# Reshaping a minibinder against a RimI-like enzyme

The target is a ribosomal protein S18 acetylase RimI-like enzyme from Cytophagales.

Target sequence: MTIRPYQASDYSGCIRAFEGNHPEFFADHEKIEFQQLLDDLSQGKDEDSLYYYVVEIENQIAACAGFYFPDNEPNTAGLVWGMVARQFHRKGIGKQLLTFRLNKIRELRPGASVILDTTQLSFPFFEKLGFRVTQVTPDFYAPGLDRYDMVLAPSVISIK

Starting binder: SKDELFDKAIALAKRIVKRQLPENKAKLQRLADKIKETRTPEAAEAFLRRLGKVAVHGPTFHAEERFKRILKEILQ

Structure prediction before any mutation:
């Protein structure tokens, strides 16, 4: 199992991971948004503000996820576009990739709060890891897919 | 061309506004409309300044970064 930065050759594996999580966790229109993200990453765009990673197991993309730092908020980081390929669900990979991202954020921005938006299906996963719900917007992503905004307070304990 | 850059900026602004929480939409929509109406870098800068005052918006962050790049090209 290897966690490493996204490369252009990972495009198809990341799209398969998205497809294995649609429509349960992603709305139809989000595929185009994700494709545009991957295209820009493949072209080397957003290198300074957006970090995207893959989990590789036996030459397969098992998961992908990222984080970003907004320009105007030096004490904020956001999680984006996290998913585990369907066949790798319930193997703890999502938690390992989240822990990896949180550690990278703490290394790069030690005092940052971490924010995300997710659905009613996924928010309990983040709650168990210390995130708190700050706002719920019904049917935001699609009918029946609510937006849960969440925050994790800063931690300074993990940095040595 | 600058016309193509404004077309891209207008499309990105529309996507960004569509994804905003309800309390942020009205002001951002008005500023996005100004970009379409005027096709000026000043209108695009105003949209970006207002956007910087709202919380970061997960799925739209990438569109926001693309918008910033396009505005930089327009200003060159």
């Amino acid at each position: 199992m290897t966690i490493r930065p996204y490369q252009a050759s990972d495009y198809s594996g990341c799209i398969r991971a998205f497809e294995g999580n649609h429509p349960e966790f992603f709305a139809d229109h989000e595929k185009i948004e994700f494709q545009q993200l991957l295209d820009d990453l493949s072209q080397g765009k957003d290198e300074d503000s957006l970090y995207y990673y893959v989990v590789e197991i036996e030459n397969q993309i098992a998961a992908c996820a990222g984080f970003y730092f907004p320009d105007n908020e030096p004490n904020t980081a956001g999680l984006v576009w996290g998913m585990v390929a369907r066949q790798f669900h319930r193997k703890g990979i999502g938690k390992q990739l989240l822990t990896f991202r949180l550690n990278k954020i703490r290394e790069l921005r030690p005092g940052a709060s971490v924010i995300l938006d997710t659905t009613q299906l996924s928010f309990p996963f983040f709650e168990k890891l210390g995130f708190r719900v700050t706002q719920v917007t019904p049917d935001f992503y699609a009918p029946g897919l609510d937006r849960y905004d969440m925050v994790l307070a800063p931690s300074v304990i993990s940095i040595k | 061309s600058k016309d193509e850059l404004f077309d891209k900026a207008i499309a990105l602004a529309k996507r960004i506004v569509k994804r905003q929480l309800p309390e942020n939409k009205a002001k951002l929509q008005r500023l996005a409309d100004k970009i379409k109406e005027t096709r000026t870098p000043e209108a695009a800068e105003a949209f970006l300044r207002r956007l910087g005052k709202v919380a970061v918006h997960g799925p739209t962050f990438h569109a926001e970064e693309r918008f910033k790049r396009i505005l930089k090209e327009i200003l060159q």

All the structures and binding effects described here come from computational predictions, not measurements.

## Helix 4 and the loop before it

The first trial is Val56→Arg, in a binder loop where the valine only grazes the target's Tyr68. With this substitution, the binder is predicted to rank alongside the starting design. The arginine forms a salt bridge with target Glu73, but binder Gly58 loses its backbone hydrogen bond to Tyr68. The gain and loss may cancel, and Val56 stays.

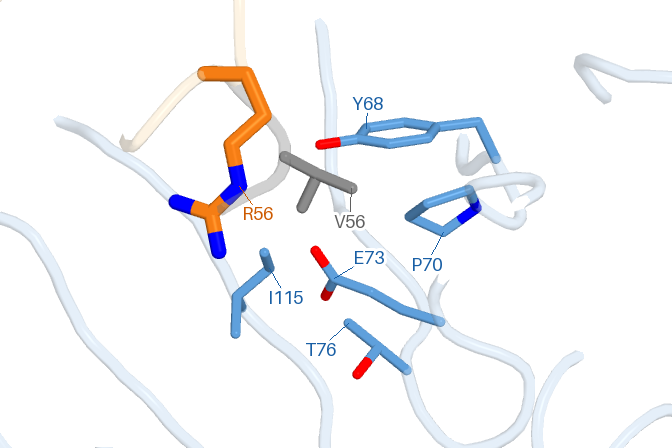
Val56→Arg, with the old side chain in gray, the new one in orange, and target residues including Tyr68 and Glu73 in blue. These views use one predicted model apiece and draw its polar contacts as dashes; the text follows the consensus of the predictions, so the two can differ.

Arg69→Met changes a residue in the binder's helix 4 that forms salt bridges with target Asp40 and Asp46 and lies against Lys45. The predicted verdict is impaired binding, so Arg69 stays. No reliable pose emerges, but a neutral methionine presumably cannot replace arginine's attraction to the aspartates.

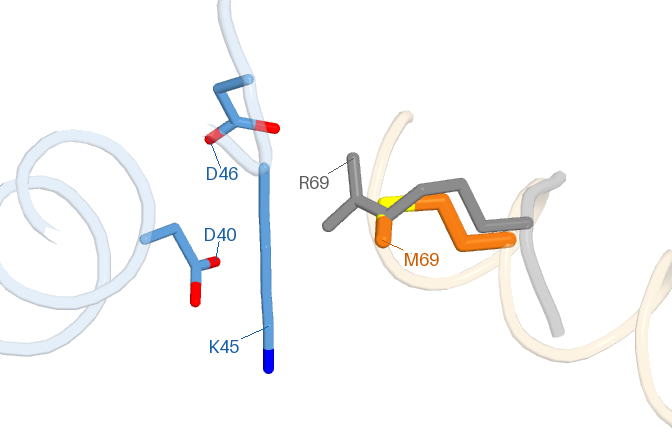
Arg69→Met beside target Asp40, Lys45 and Asp46.

Phe61→Tyr adds a hydroxyl to a binder ring that rests against target Ser49, Leu50 and Tyr68. The variant's modelled grip is looser than before, and it is dropped. Its placement on the target is uncertain, so contacts cannot explain the loss.

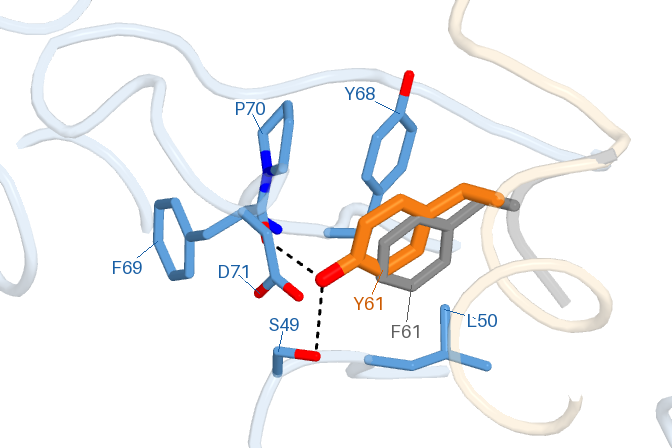
Phe61→Tyr among target Ser49, Leu50, Tyr68 and Pro70.

Phe61→Trp presents a larger ring system to the same patch. This binder likely ranks level with the starting design, and Phe61 stays. Tryptophan keeps the contacts with target Ser49, Leu50 and Tyr68, which suggests that tyrosine's difficulty lies in its hydroxyl more than its size.

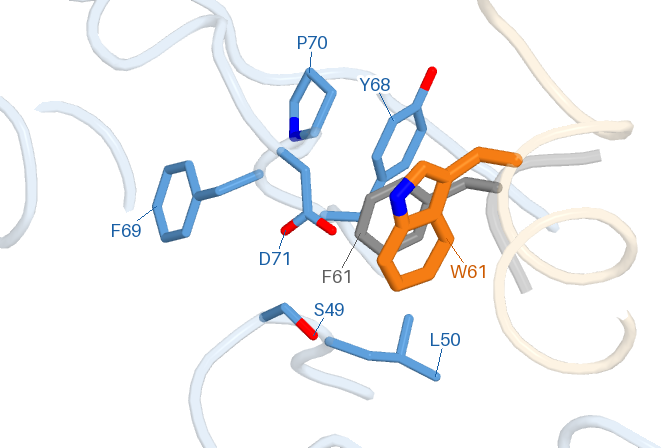
Phe61→Trp among target Ser49, Leu50, Tyr68 and Pro70.

Arg66→Tyr replaces a helix 4 arginine that leans on target Asp40 and forms a salt bridge with it. Binding is predicted to suffer, and the substitution is discarded. There is no dependable pose to inspect, though losing the charge pairing is a plausible cause.

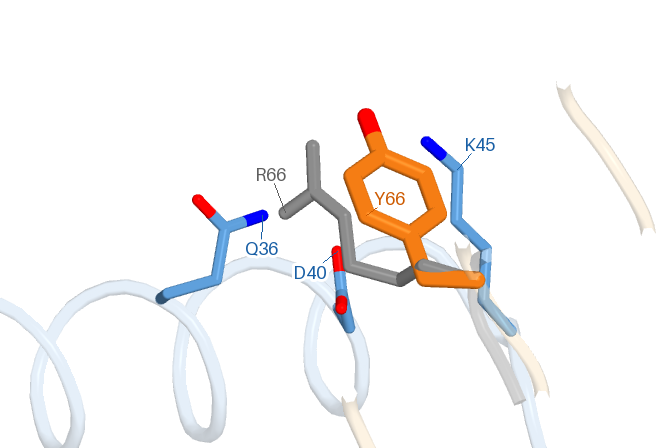
Arg66→Tyr near target Gln36, Asp40 and Lys45.

Glu65→Lys reverses a binder charge that sits close to the target's Asp46 and Asp71. The computed grip is tighter than before, making this the best design so far. Lys65 forms a salt bridge with Asp71, so the gain probably comes from turning repulsion between acids into attraction.

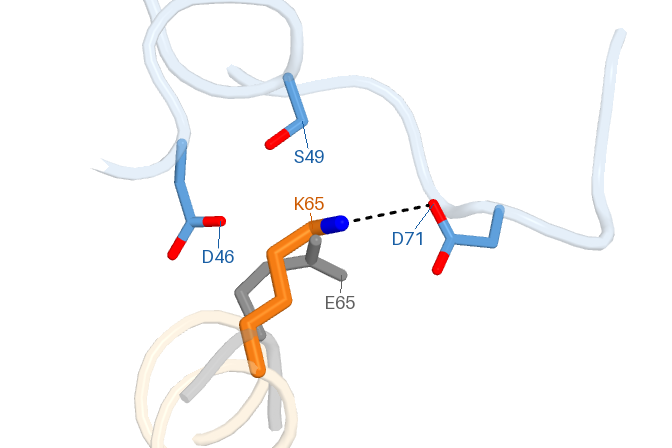
Glu65→Lys with target Asp46, Ser49 and Asp71.

From that design, Lys65→Val exchanges the partner of target Asp71 for a short, branched side chain. The binder is expected to rank below the best design so far, and Lys65 is kept. Valine only brushes target Asp46 and Ser49. New packing appears elsewhere, including binder Val56 against target Arg147, but apparently does not repay the lost salt bridge.

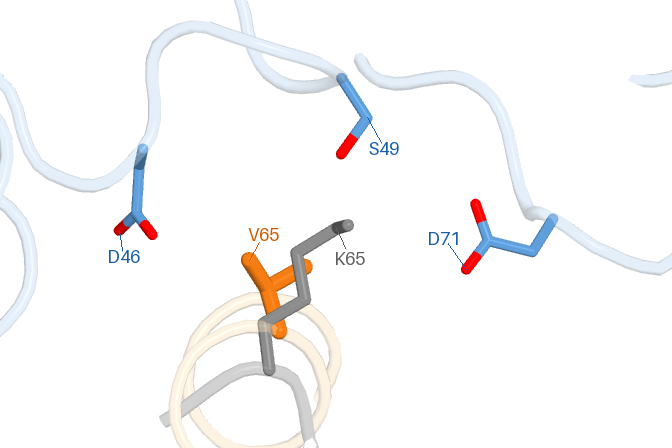
Lys65→Val with target Asp46, Ser49 and Asp71.

Arg66→Asp reverses the charge of a binder residue that now hydrogen-bonds to target Gln36 as well as pairing with Asp40. The prediction is a large impairment, so Arg66 remains. The pose is unresolved, but an acid facing Asp40 would add repulsion to the loss of attraction, which could explain a steeper fall than with tyrosine.

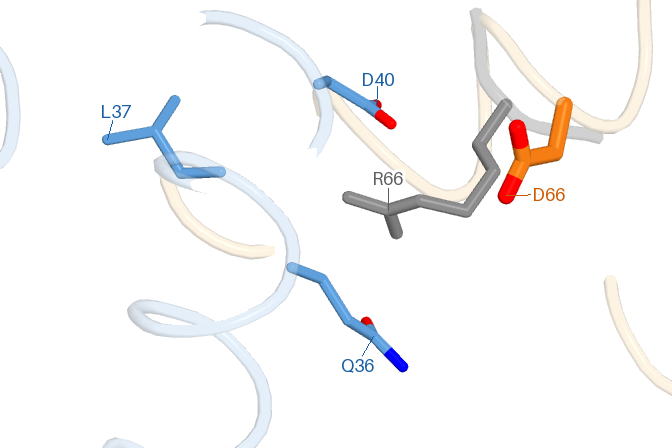
Arg66→Asp near target Gln36, Leu37 and Asp40.

## The end of helix 1 and the loop after it

Leu21→Met alters a binder loop residue nestled against target Thr137, Phe140 and Arg147. With methionine, the binder likely ranks far above the best design so far, and the substitution is carried forward alongside Lys65. Met21 touches the same residues, perhaps fitting them better with its flexible, unbranched chain. Other contacts shift too: binder Arg19 gains a salt bridge with target Glu30 and binder Lys18 meets target His29, while binder Lys68 loses its bridge to target Asp71.

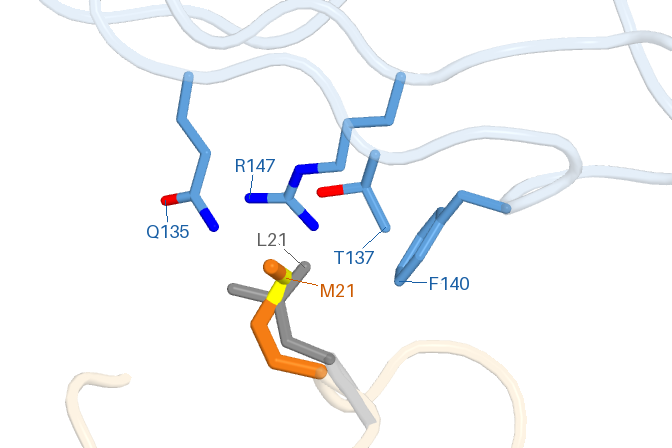
Leu21→Met with target Gln135, Thr137, Phe140 and Arg147.

Arg19→His, in the binder's helix 1, replaces the residue bridging to target Glu30 and Glu33. The computed verdict is much weaker binding, and Arg19 stays. Histidine rests against target His29 and hydrogen-bonds to it, but the salt bridges are gone. Shorter and mostly neutral, it seems poorly suited to these acids.

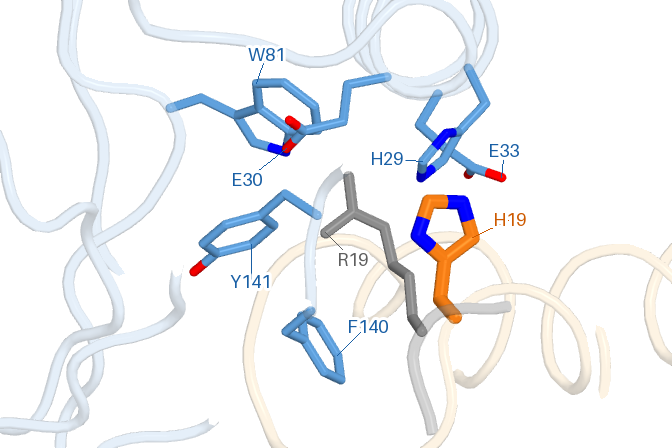
Arg19→His near target His29, Glu30, Glu33 and Trp81.

## Around the target's Tyr68 and the helix bearing Glu33

His57→Phe changes a binder loop residue that contacts target Pro70, Glu73 and Ile115, with a hydrogen bond to Glu73. The variant's predicted grip is far looser than before, so it is set aside. Phenylalanine keeps the same neighbours but cannot make the hydrogen bond, suggesting that the ring's polarity matters here.

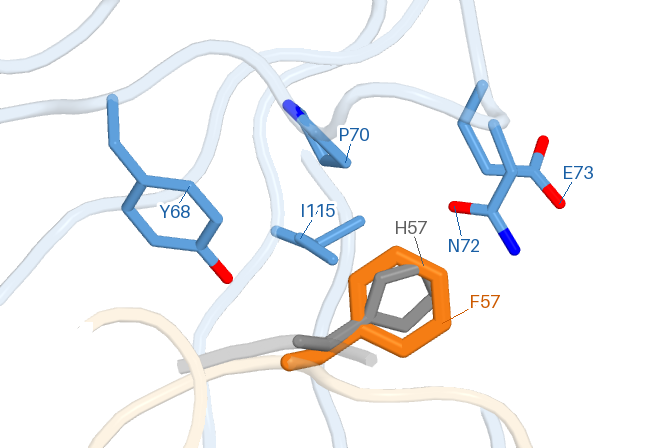
His57→Phe among target Tyr68, Pro70, Glu73 and Ile115.

His62→Tyr enlarges a helix 4 side chain tucked against target Leu37 and Leu50. The binder is predicted to rank below the best design so far, and His62 is retained. Tyrosine gives up that packing for a glancing contact with target Asp46, possibly because it is too long for histidine's space.

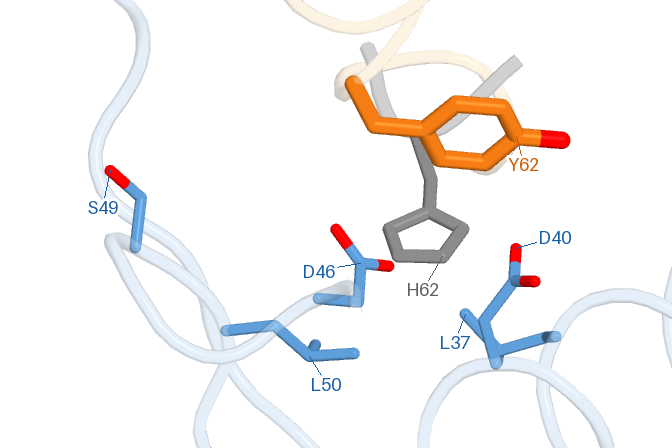
His62→Tyr near target Leu37, Asp46 and Leu50.

Arg15→Met replaces a helix 1 residue that lies along target Ile32 and Glu33 and hydrogen-bonds to Gln36. Binding is expected to be greatly impaired, so Arg15 stays. Methionine retains only the contact with Glu33. The site probably rewards arginine's charged tip, which can donate hydrogen bonds and complement the nearby acid.

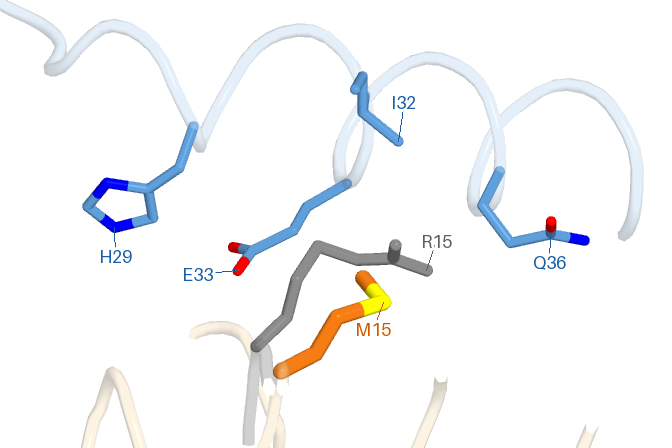
Arg15→Met beside target His29, Ile32, Glu33 and Gln36.

Gly58→Phe adds a ring to the binder loop, where glycine's backbone hydrogen-bonds to target Tyr68. The modelled grip loosens, and Gly58 is kept. The hydrogen bond survives and the ring reaches target Leu37, Tyr68, Val80 and Trp81, but the binder shifts. Its Arg19 loses target Glu30 and its His57 loses target Pro70, so making room for the ring may cost more than the packing returns.

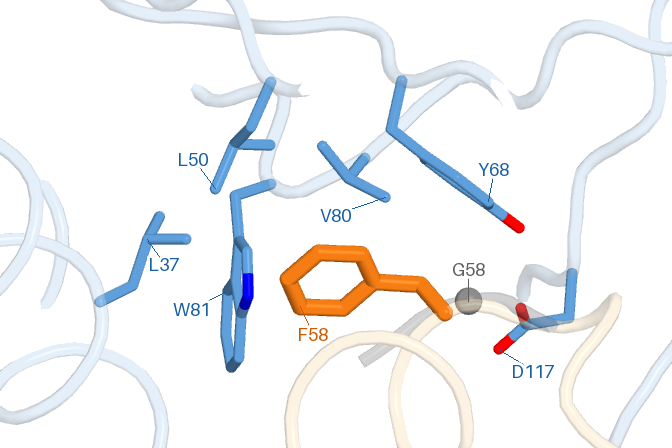
Gly58→Phe among target Leu37, Tyr68, Val80 and Trp81.

## The periphery and the acidic patches

Ala55→Ser adds a hydroxyl at a binder loop position with no lasting target contact. With serine, the binder likely ranks above the best design so far, and it takes over that role. Ser55 makes no steady contact either, although binder Arg19 gains a salt bridge with target Asp117. Local contacts do not explain the gain, which may be indirect.

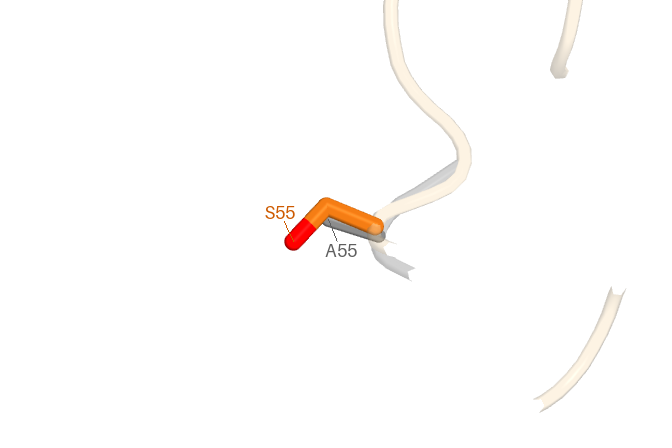
Ala55→Ser, with no target residue close enough to be drawn.

Arg69→Trp puts a bulky aromatic where the binder pairs with target Asp40 and Asp46, next to the positively charged Lys45. The predicted result is a severe loss of binding, and Arg69 remains. Tryptophan lies against Lys45 but forms no salt bridges. As with methionine, the missing charge is the likely problem.

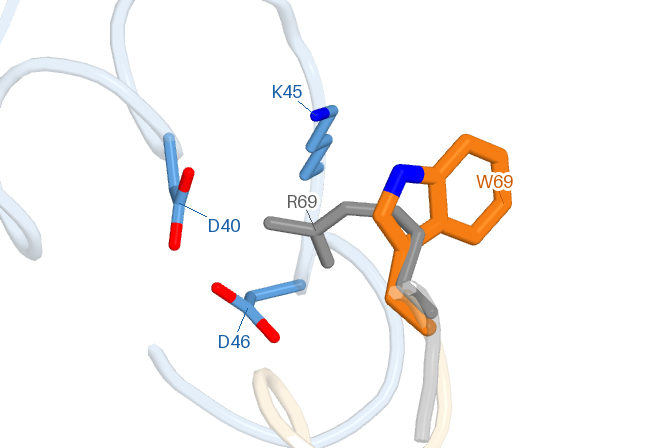
Arg69→Trp beside target Asp40, Lys45 and Asp46.

Arg19→Gln neutralizes a binder residue that now bridges to target Glu30 and Asp117, close to the like charge of target Arg147. The computed grip is far looser than before, so the substitution is dropped. Glutamine offers just a hydrogen bond to target Glu33. Together with the histidine trial, this suggests that hydrogen bonding cannot replace arginine's charge and reach.

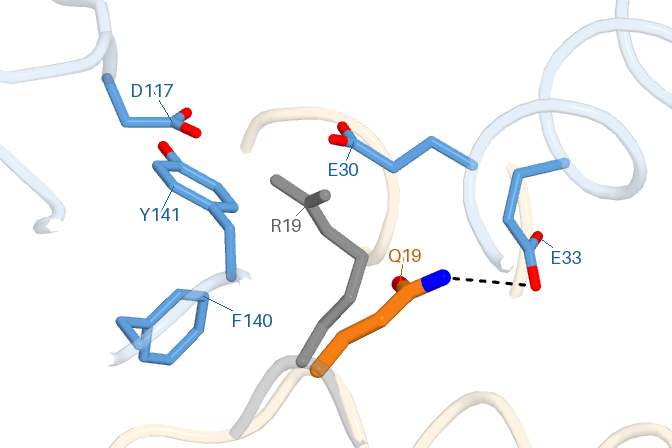
Arg19→Gln near target Glu30, Glu33 and Asp117.

Ala63→Asn changes a helix 4 residue in faint contact with target Glu33. The binder is expected to rank below the best design so far, and Ala63 stays. Asparagine engages Glu33 just as lightly, while binder Glu64 comes near target Asp71 and binder His62 loses its packing against target Ser49. Those shifts, or asparagine's lower preference for helices, may account for the decline.

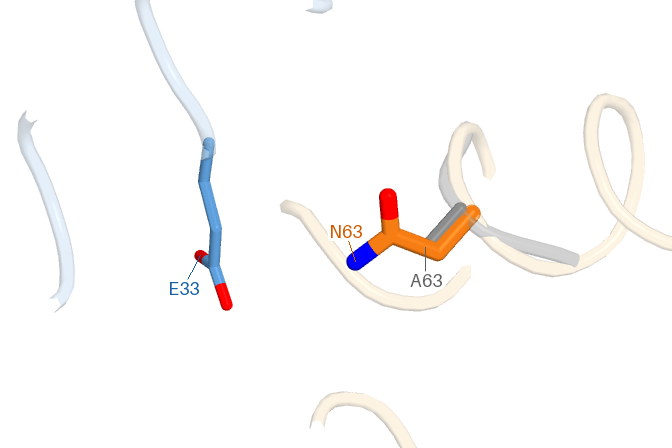
Ala63→Asn beside target Glu33.

## What this target wants from a binder

The best design overall combines Leu21→Met, Ala55→Ser and Glu65→Lys, and is predicted to bind far better than the start, with a confidently modelled interface.

Final binder: SKDELFDKAIALAKRIVKRQMPENKAKLQRLADKIKETRTPEAAEAFLRRLGKVSVHGPTFHAEKRFKRILKEILQ

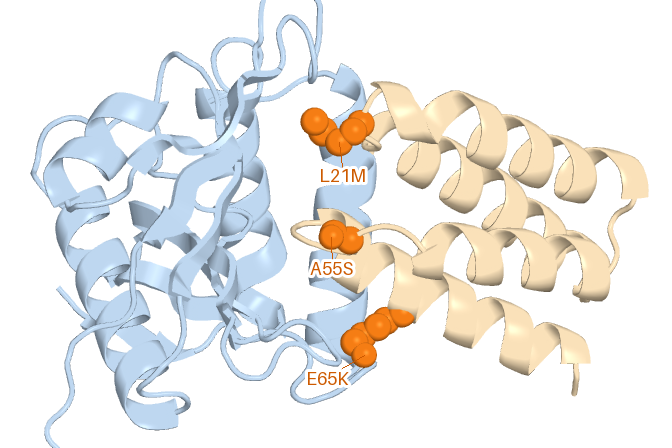
The whole final complex, with the target in pale blue, the binder in pale orange and the side chains that differ from the start as orange spheres.

The predictions favor long, positively charged side chains opposite the target's acids. On the binder's helix 1, Arg15 pairs with target Glu33, and Arg19 with target Glu30 and Asp117. On helix 4, Lys65 pairs with target Asp71, Arg66 with target Asp40, and Arg69 with target Asp40 and Asp46. Every neutral or acidic alternative tried at these positions is predicted to bind less well.

Elsewhere, they favor a close fit. Methionine is preferred to leucine at binder position 21, against target Thr137, Phe140 and Arg147. Histidine suits position 57, where it hydrogen-bonds to target Glu73, and position 62, against target Leu37 and Leu50. Position 61 accepts phenylalanine or tryptophan beside target Tyr68, and serine is favored at 55 despite making no steady contact.

The models argue against tyrosine at binder positions 61 and 62, phenylalanine at 57 and 58, and asparagine at 63. Extra contacts alone are a poor guide: those added at 56 and 58 come with the loss of existing ones and bring no predicted gain in binding.